User: The target is a YdbC family protein from Rossellomorea marisflavi.

Target sequence: MLVKRIVCTVESYQRESFHMAQMVWVALRTVEGFIVQLGGWDTSDASIAYIYSFWENRDRYENFMENMHDEIFGHSNQRATYTTIKVELFEGKASGSAVNERLRECSFIRTSINDCEEQPLINKKSDETLLFSDSTARTLLFTDNEAEGIPPWTIGETVEAFMVTEDWRVHRNDS

Starting nanobody, numbered sequentially along its chain: QVQLVESGGGLVQPGRSLRLSCAASGYTLSGAPMAWYRQAPGKQRELVASIFSKNFTNYADSVKGRFTISRDNGKNTVYLQMNSLKPEDTAVYYCNVIIPDYWGQGTQVTVSS

This is the structural model for those sequences.
């Protein structure tokens, strides 16, 4: 599974246009290899928007980026709606069907990026935390539950959190 | 005003073929991402096929190899060729312009012996 993490800085006057632009990504529901996308505003900093996009694999994601992405992006006018963007790719072994079903009803997401995989004991709890890695051995920790059981993060890691914006939620093959 | 009008539905026997058409007025379909959806009684609307501007297509697993989405820019029309029809293909079929999100009224397809 491939996970695309997008972090945007959005000024207060851009917030409505960012929201409207993000709703155009409902078109992802028709794209082969797409699983689910969700996002929202940071719970502590109203200028930060998160988008997480889940794909069956890198080949499906790259085919989409090459052939279909710019058509949707161009229709959205999204480039004008943020001041900065950061895009990062992670990979993991989670089941696409399981993730698609799990993320259908969630309302709150917590994430962190751990730069040291030598601290794997941070997740002794259940299947509530999803783990993804990039090519530099950084680990994305992603949980869709507010339940107790997120293990201690590494020293110096900042827990990022957002409330899911329902209009930004997209599932494969939905209408 | 954008209008999408589906046609070509009807009652057919299993194993036969139908071609659905979606004609647009007030909107140019050339290069627009388009989809066909269907809704059977008591079920949710489901994706059947989609086509993007470079003719990149996607199909639901249940219709792969039997259905073909295509467009004719000269006629401002999108088609769904449905071959080897099965009773489970019985539904109302809807044309959708994906961006902006416009829907047609639907056309009934009934596959029954």
């Amino acid at each position: 599974m491939l996970v695309k993490r997008i972090v945007c800085t959005v000024e207060s006057y851009q917030r409505e246009s960012f929201h409207m632009a993000q709703m155009v990504w409902v078109a992802l529901r028709t794209v082969e290899g797409f699983i689910v996308q969700l996002g929202g505003w940071d719970t502590s900093d109203a200028s930060i928007a998160y988008i997480y996009s889940f794909w069956e694999n890198r080949d499906r994601y790259e085919n989409f980026m090459e052939n279909m992405h710019d058509e949707i992006f161009g229709h959205s006018n999204q480039r004008a709606t943020y001041t900065t963007i950061k895009v990062e790719l992670f990979e993991g072994k989670a089941s696409g069907s399981a993730v698609n079903e799990r993320l259908r009803e969630c309302s709150f997401i917590r994430t962190s990026i751990n730069d040291c995989e030598e601290q794997p004991l941070i997740n002794k709890k259940s299947d509530e935390t999803l783990l993804f890695s990039d090519s530099t051995a950084r680990t994305l920790l992603f949980t869709d539950n507010e339940a107790e059981g997120i293990p201690p993060w590494t020293i110096g890691e900042t827990v990022e959190a957002f409330m899911v914006t329902e209009d930004w939620r997209v599932h494969r093959n939905d209408s | 005003q954008v209008q999408l009008v589906e046609s070509g539905g009807g009652l057919v026997q299993p194993g036969r073929s139908l071609r659905l058409s979606c004609a647009a007025s007030g909107y140019t379909l050339s290069g627009a991402p388009m989809a066909w959806y269907r809704q059977a009684p008591g079920k949710q609307r489901e994706l059947v096929a989609s086509i993007f501007s470079k003719n990149f297509t996607n199909y639901a697993d249940s219709v792969k190899g039997r259905f073909t989405i295509s467009r004719d820019n000269g006629k401002n029309t999108v088609y769904l060729q449905m071959n080897s029809l099965k009773p489970e293909d019985t539904a109302v079929y809807y044309c959708n312009v994906i961006i902006p999100d416009y829907w047609g009224q639907g056309t009934q397809v009934t596959v029954s012996s």

All structures and effects here are computed predictions, and none is confirmed by experiment.

If S50Y were the only difference from the starting nanobody, would predicted binding remain the same?

Model: No, it would decrease sharply. The binder's S50, in CDR2, rests against the target's T30 and hydrogen-bonds to its backbone. With tyrosine, the complex has no reliable pose. Serine holds its hydroxyl close to the main chain, so a large ring probably cannot reproduce that close approach.

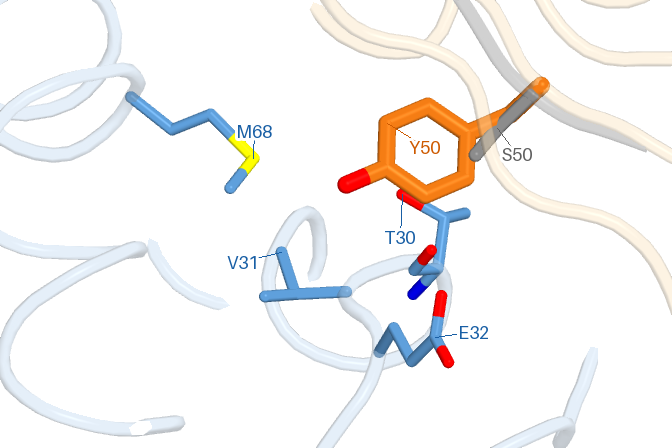
S50Y overlaid on the starting pose near T30, V31, E32 and M68, with the old side chain gray, the new one orange and target residues blue. Throughout, dashed lines are the polar contacts of just the one model drawn; a bond that most other predictions lack is treated as absent in the text.

User: Pick the word for the D101Y variant's predicted binding: stronger or weaker?

Model: Weaker, by a wide margin. D101 in the binder's CDR3 forms a salt bridge with the target's R29. Tyrosine has no negative charge to offer arginine, and the variant cannot be placed with confidence, which suggests the charge pair matters.

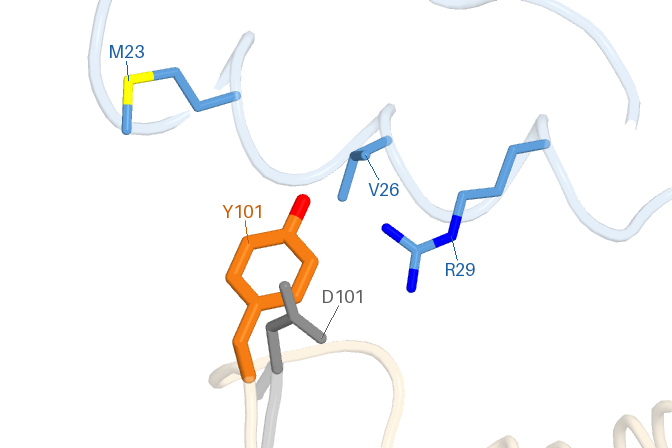
D101Y overlaid on the starting pose, with the target's M23, V26 and R29.

User: Is the S50D variant predicted to bind more tightly than the parent, our best design so far?

Model: No, far less tightly, and its pose is uncertain. Aspartate is much smaller than tyrosine but still larger than serine. It also cannot donate a hydrogen bond to the target's T30 backbone as a hydroxyl can, so size and chemistry may both count.

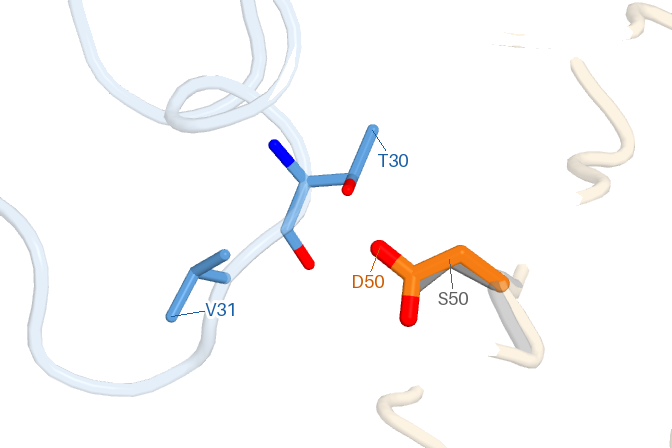
S50D overlaid on the starting pose beside the target's T30 and V31.

User: Does I99R leave the predicted affinity intact?

Model: No, it drops steeply. The binder's I99, in CDR3, nestles among the target's V24, A27, I72 and H75, a largely nonpolar patch on its helices. Arginine yields no dependable pose, plausibly because a long, charged side chain suits that greasy surface poorly.

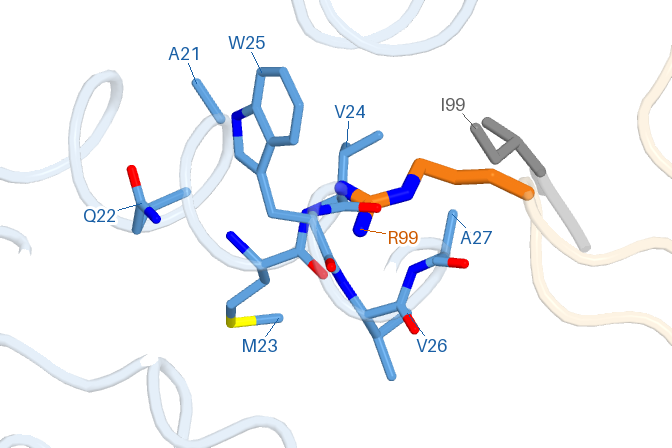
I99R overlaid on the starting pose, with the target's stretch from A21 to A27.

User: True or false: T57Y would boost the predicted affinity.

Model: False; it goes down. T57 in the binder's CDR2 only grazes the target's E32, yet with tyrosine the pose becomes uncertain. So faint a contact does not explain the loss.

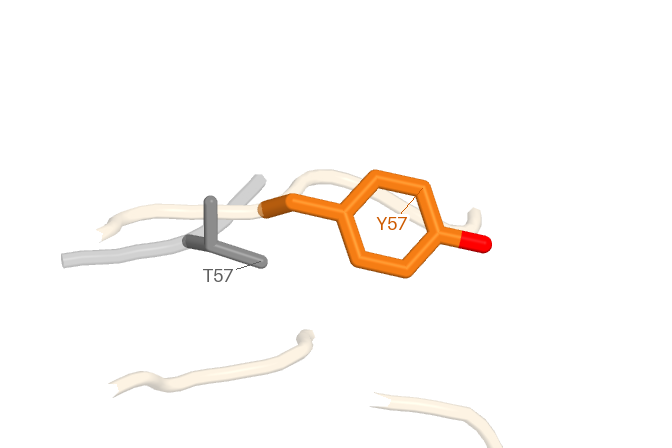
T57Y, with no target residue near enough to be drawn.

User: With S50R as the only difference from the parent, would computed binding stay the same?

Model: No, it would fall a long way. Serine's hydrogen bond to the target's T30 backbone gives way to no clear binding arrangement. Arginine can donate hydrogen bonds, but it is probably too long for this spot. The starting design remains the parent.

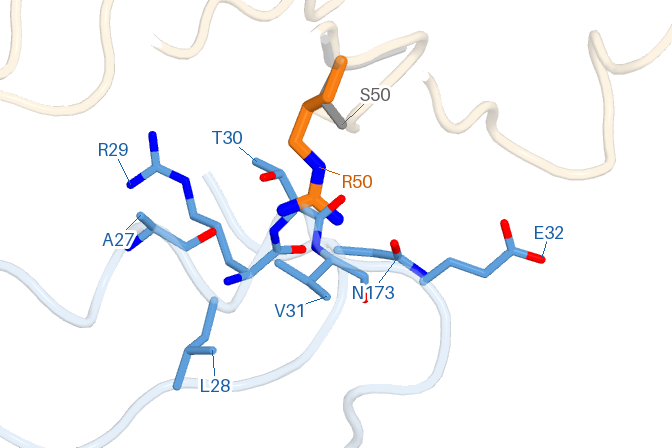
S50R overlaid on the starting pose, with the target's A27 through E32 and N173.

User: Is the F56V variant expected to bind more strongly or more weakly?

Model: More strongly, in the prediction. F56 in the binder's CDR2 leans on the target's N67, whereas valine touches both N67 and M68. The binder's nearby K54 also gains contact with N67 and a hydrogen bond to the target's E66 backbone. A compact side chain may let the loop settle closer to this helix. F56V is carried forward in the new parent.

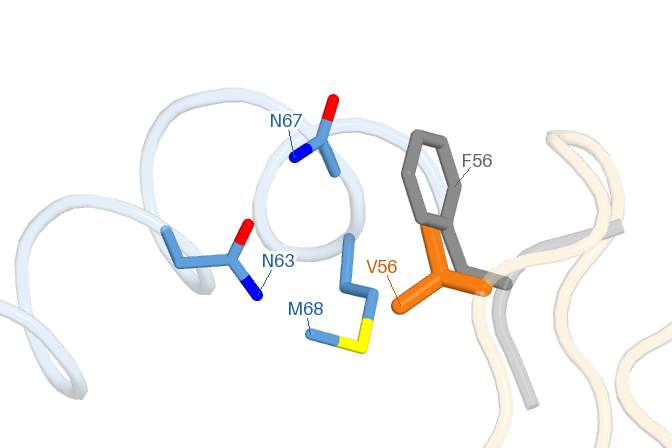
F56V beside the target's N63, N67 and M68.

User: On this new parent, does S50R give tighter predicted binding?

Model: No, much looser. The binder's S50 still hydrogen-bonds to the target's T30 backbone in the parent, and arginine again leaves the pose unresolved. Shrinking position 56 apparently makes no room at 50.

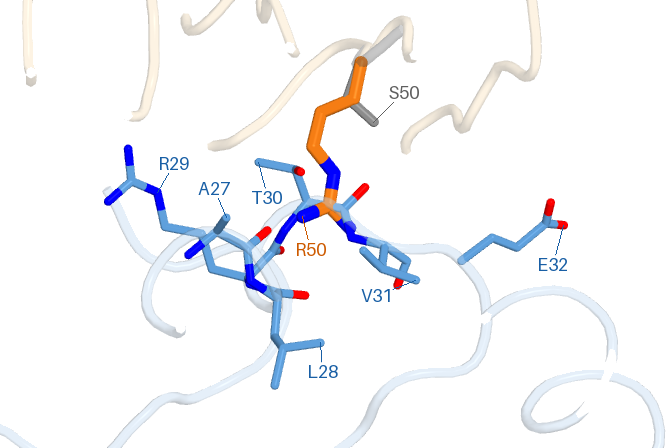
S50R overlaid on the parent's pose, with the target's A27 through E32.

User: Does the computed affinity stay intact with F52I?

Model: No, it falls heavily. F52 in the binder's CDR2 lies against the target's V31, M68, E71 and I72, bridging a loop and a helix. Isoleucine is also hydrophobic, but gives no trustworthy pose. It may lack the breadth to cover that patch.

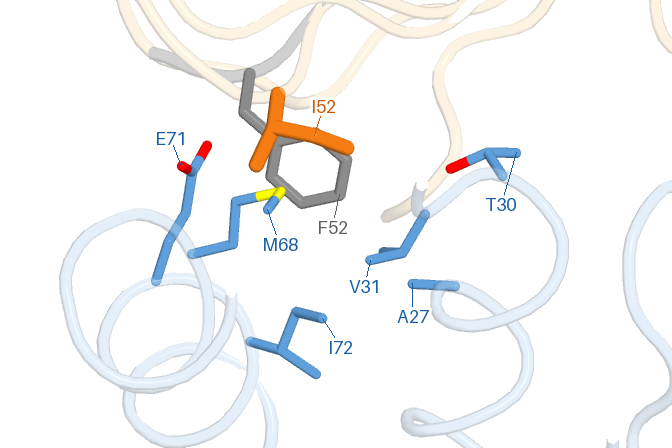
F52I overlaid on the parent's pose, among the target's A27, T30, V31, M68, E71 and I72.

User: True or false: F52L would raise the predicted affinity.

Model: False; it goes far down. Leucine branches at the same carbon as phenylalanine, yet it too has no convincing placement against the target's V31, M68 and I72. Together these swaps suggest that the site favors a flat aromatic ring over hydrophobicity alone.

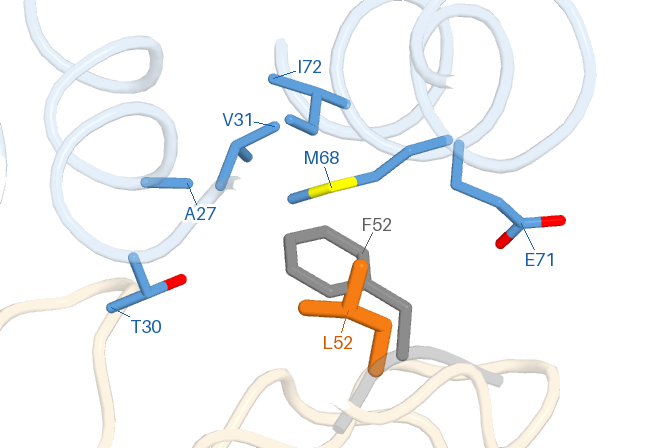
F52L with the target's A27, T30, V31, M68, E71 and I72.

User: If V56L were the only change to the parent, would modelled binding hold steady?

Model: No, it would decrease. Leucine touches the target's N67 and M68 just as valine does, but the binder's F52 loses contact with E71, and its K54 loses the hydrogen bond to the E66 backbone. Since valine also beats phenylalanine, extra bulk here seems to shift the rest of CDR2 unfavorably.

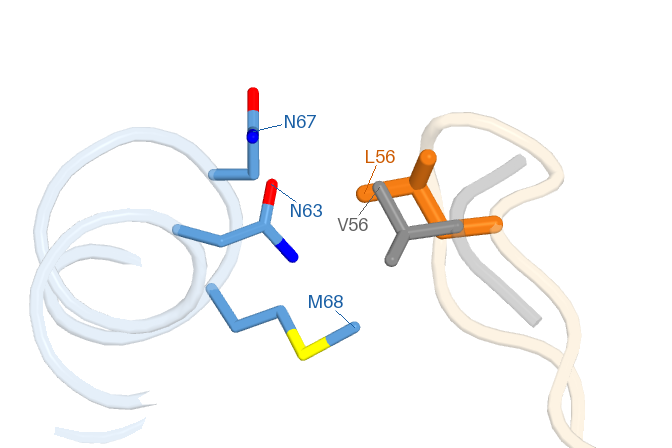
V56L next to the target's N63, N67 and M68.

User: Stronger or weaker: which describes predicted binding for I98V?

Model: Stronger. At this CDR3 position, valine keeps isoleucine's contacts with the target's A27 and T30 while being a carbon smaller. Elsewhere, the backbone of the binder's G31 gains a hydrogen bond to the target's H75. The binder's N58 picks up contact with V31 and trades its hydrogen bond to the T30 backbone for one to the E32 backbone, while K54 lets go of E66 and N67. The trim may allow a better overall seating. I98V joins F56V in the parent.

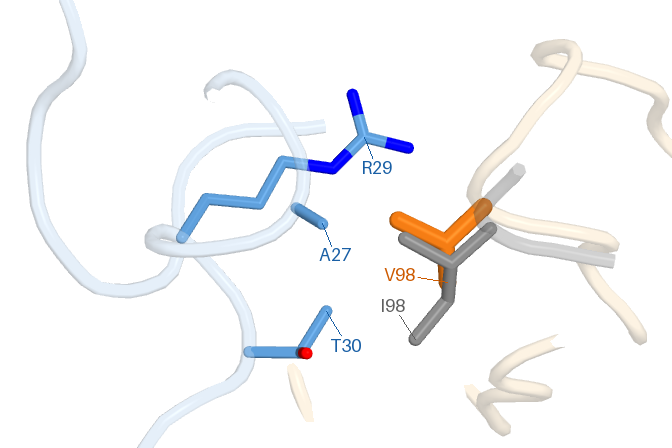
I98V against the target's A27, R29 and T30.

User: Is the S50N variant modelled as binding more tightly than that parent?

Model: No, far less tightly, with no credible pose to replace serine's contact with the target's T30. Asparagine is neutral and can donate a hydrogen bond, so charge alone cannot account for the pattern. Every replacement so far is larger than serine, which points to limited space.

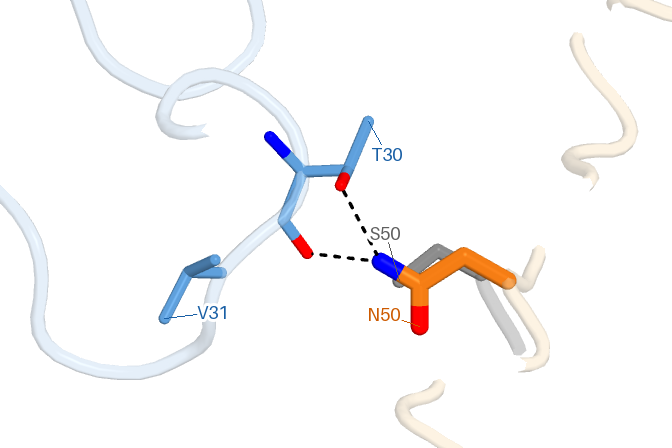
S50N beside the target's T30 and V31.

User: Does F52Y preserve the predicted affinity?

Model: No, it drops, though less than with the aliphatic swaps. Tyrosine keeps the target's V31, M68 and I72, loses E71, and adds hydrogen bonds to T30 and the A27 backbone. The binder's K54 regains E66 and N67, while its N58 leaves V31 and switches from the E32 backbone back to that of T30. The new bonds may not repay the cost of burying a hydroxyl and shifting the loop.

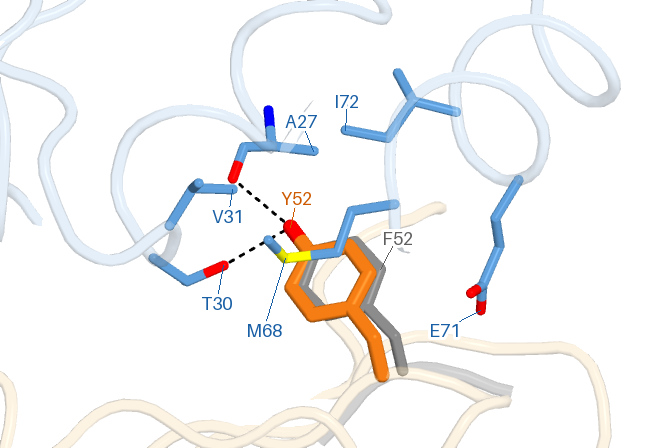
F52Y among the target's A27, T30, V31, M68, E71 and I72.

User: True or false: N96H would improve the computed affinity.

Model: False; it goes down a great deal. N96 in the binder's CDR3 hydrogen-bonds to the target's R29, which histidine only brushes. The binder's framework residue Y37 also stops packing against the target's D174. The bulkier ring probably cannot put an acceptor where asparagine does. Like D101Y, this suggests that R29 needs well-placed partners.

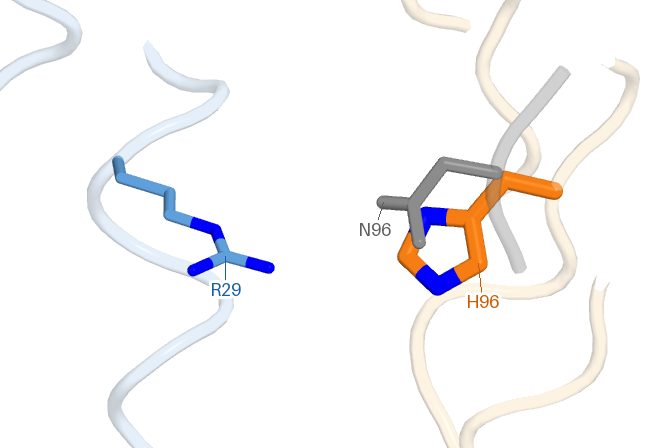
N96H beside the target's R29.

User: If S50R alone were added to the present parent, would predicted binding be unchanged?

Model: No, it would decrease greatly. Arginine once more replaces serine's close contact with the target's T30 and leaves no reliable pose. The same result across these parents suggests a constraint local to position 50.

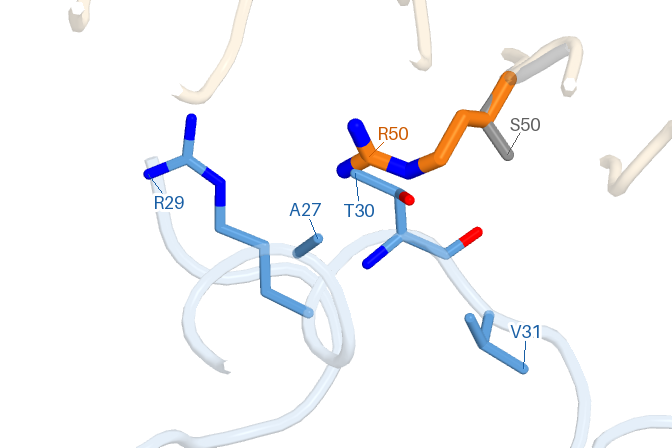
S50R overlaid on the parent's pose, with the target's A27, R29, T30 and V31.

User: Which word fits predicted binding for F52W, stronger or weaker?

Model: Weaker. Tryptophan retains the target's V31, M68, E71 and I72, but the binder's G31 loses its hydrogen bond to H75, S50 stops packing against T30, and N58 leaves V31. The binder's K54 regains E66 and N67, and N58 bonds to the T30 backbone again, without making up the difference. An aromatic ring appears to preserve the pose, while a larger one displaces neighboring contacts.

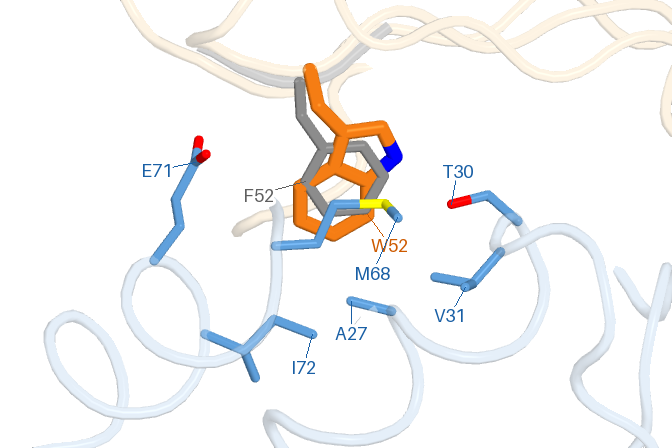
F52W surrounded by the target's A27, T30, V31, M68, E71 and I72.

User: Does the A32S variant bind more tightly than the parent in the prediction?

Model: Yes, more tightly. In the binder's CDR1, both alanine and serine only skim the target's E71 and H75, and the one gain is elsewhere, where the binder's N58 now touches T30. A hydroxyl may suit these polar neighbors, but the contacts do not really explain the improvement. A32S is kept.

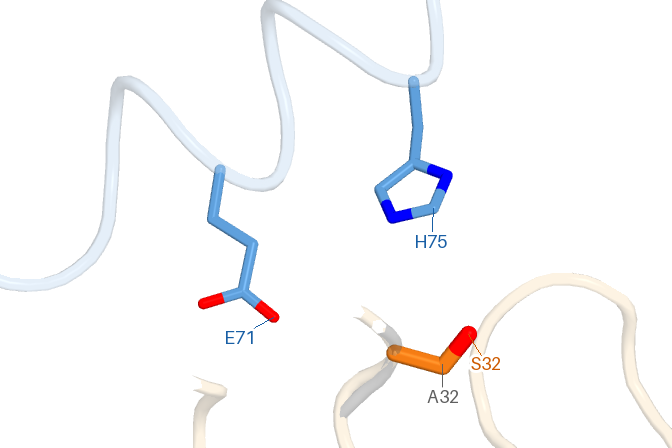
A32S near the target's E71 and H75.

User: Which design is best overall, and what does this target want from a binder?

Model: The best carries A32S, F56V and I98V. Its predicted binding is far better than that of the start, and its modelled interface is confident.

Final sequence: QVQLVESGGGLVQPGRSLRLSCAASGYTLSGSPMAWYRQAPGKQRELVASIFSKNVTNYADSVKGRFTISRDNGKNTVYLQMNSLKPEDTAVYYCNVVIPDYWGQGTQVTVSS

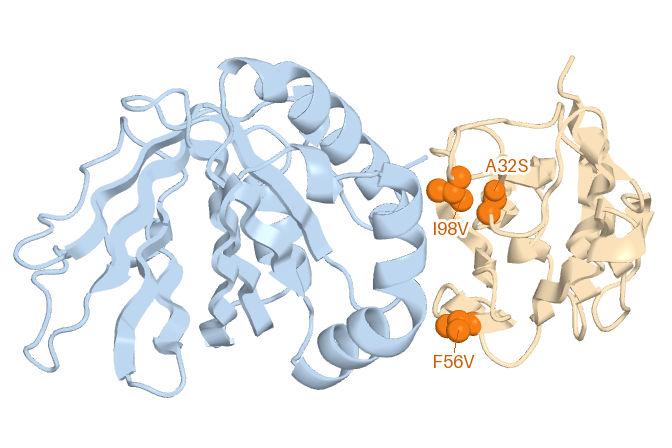
The whole final complex, with the target pale blue, the binder pale orange and the side chains that differ from the start as orange spheres.

The predictions favor a small serine at binder position 50, against the target's T30 backbone, and phenylalanine at 52, across V31, M68 and I72. They favor hydrophobic I99 by V24 and A27, with compact valines at 56, beside N67 and M68, and at 98, beside A27 and T30. Serine is preferred to alanine at 32, for unclear reasons.

The target's R29 is best served by an acidic residue at 101 and asparagine at 96, joined by the binder's Y37. Other modelled contacts are never tested by a swap: the binder's S53 with E71, its N58 and K64 with E32, and its framework residues Y37, R45, L47 and W103 with the target's N173 to S175 loop.

The predictions argue against enlarging 50, giving 52 an aliphatic side chain or a bigger ring, adding bulk at 56 or 57, putting arginine at 99, and disturbing the partners of R29. This surface appears to favor a close fit from modest side chains around a well-matched aromatic ring.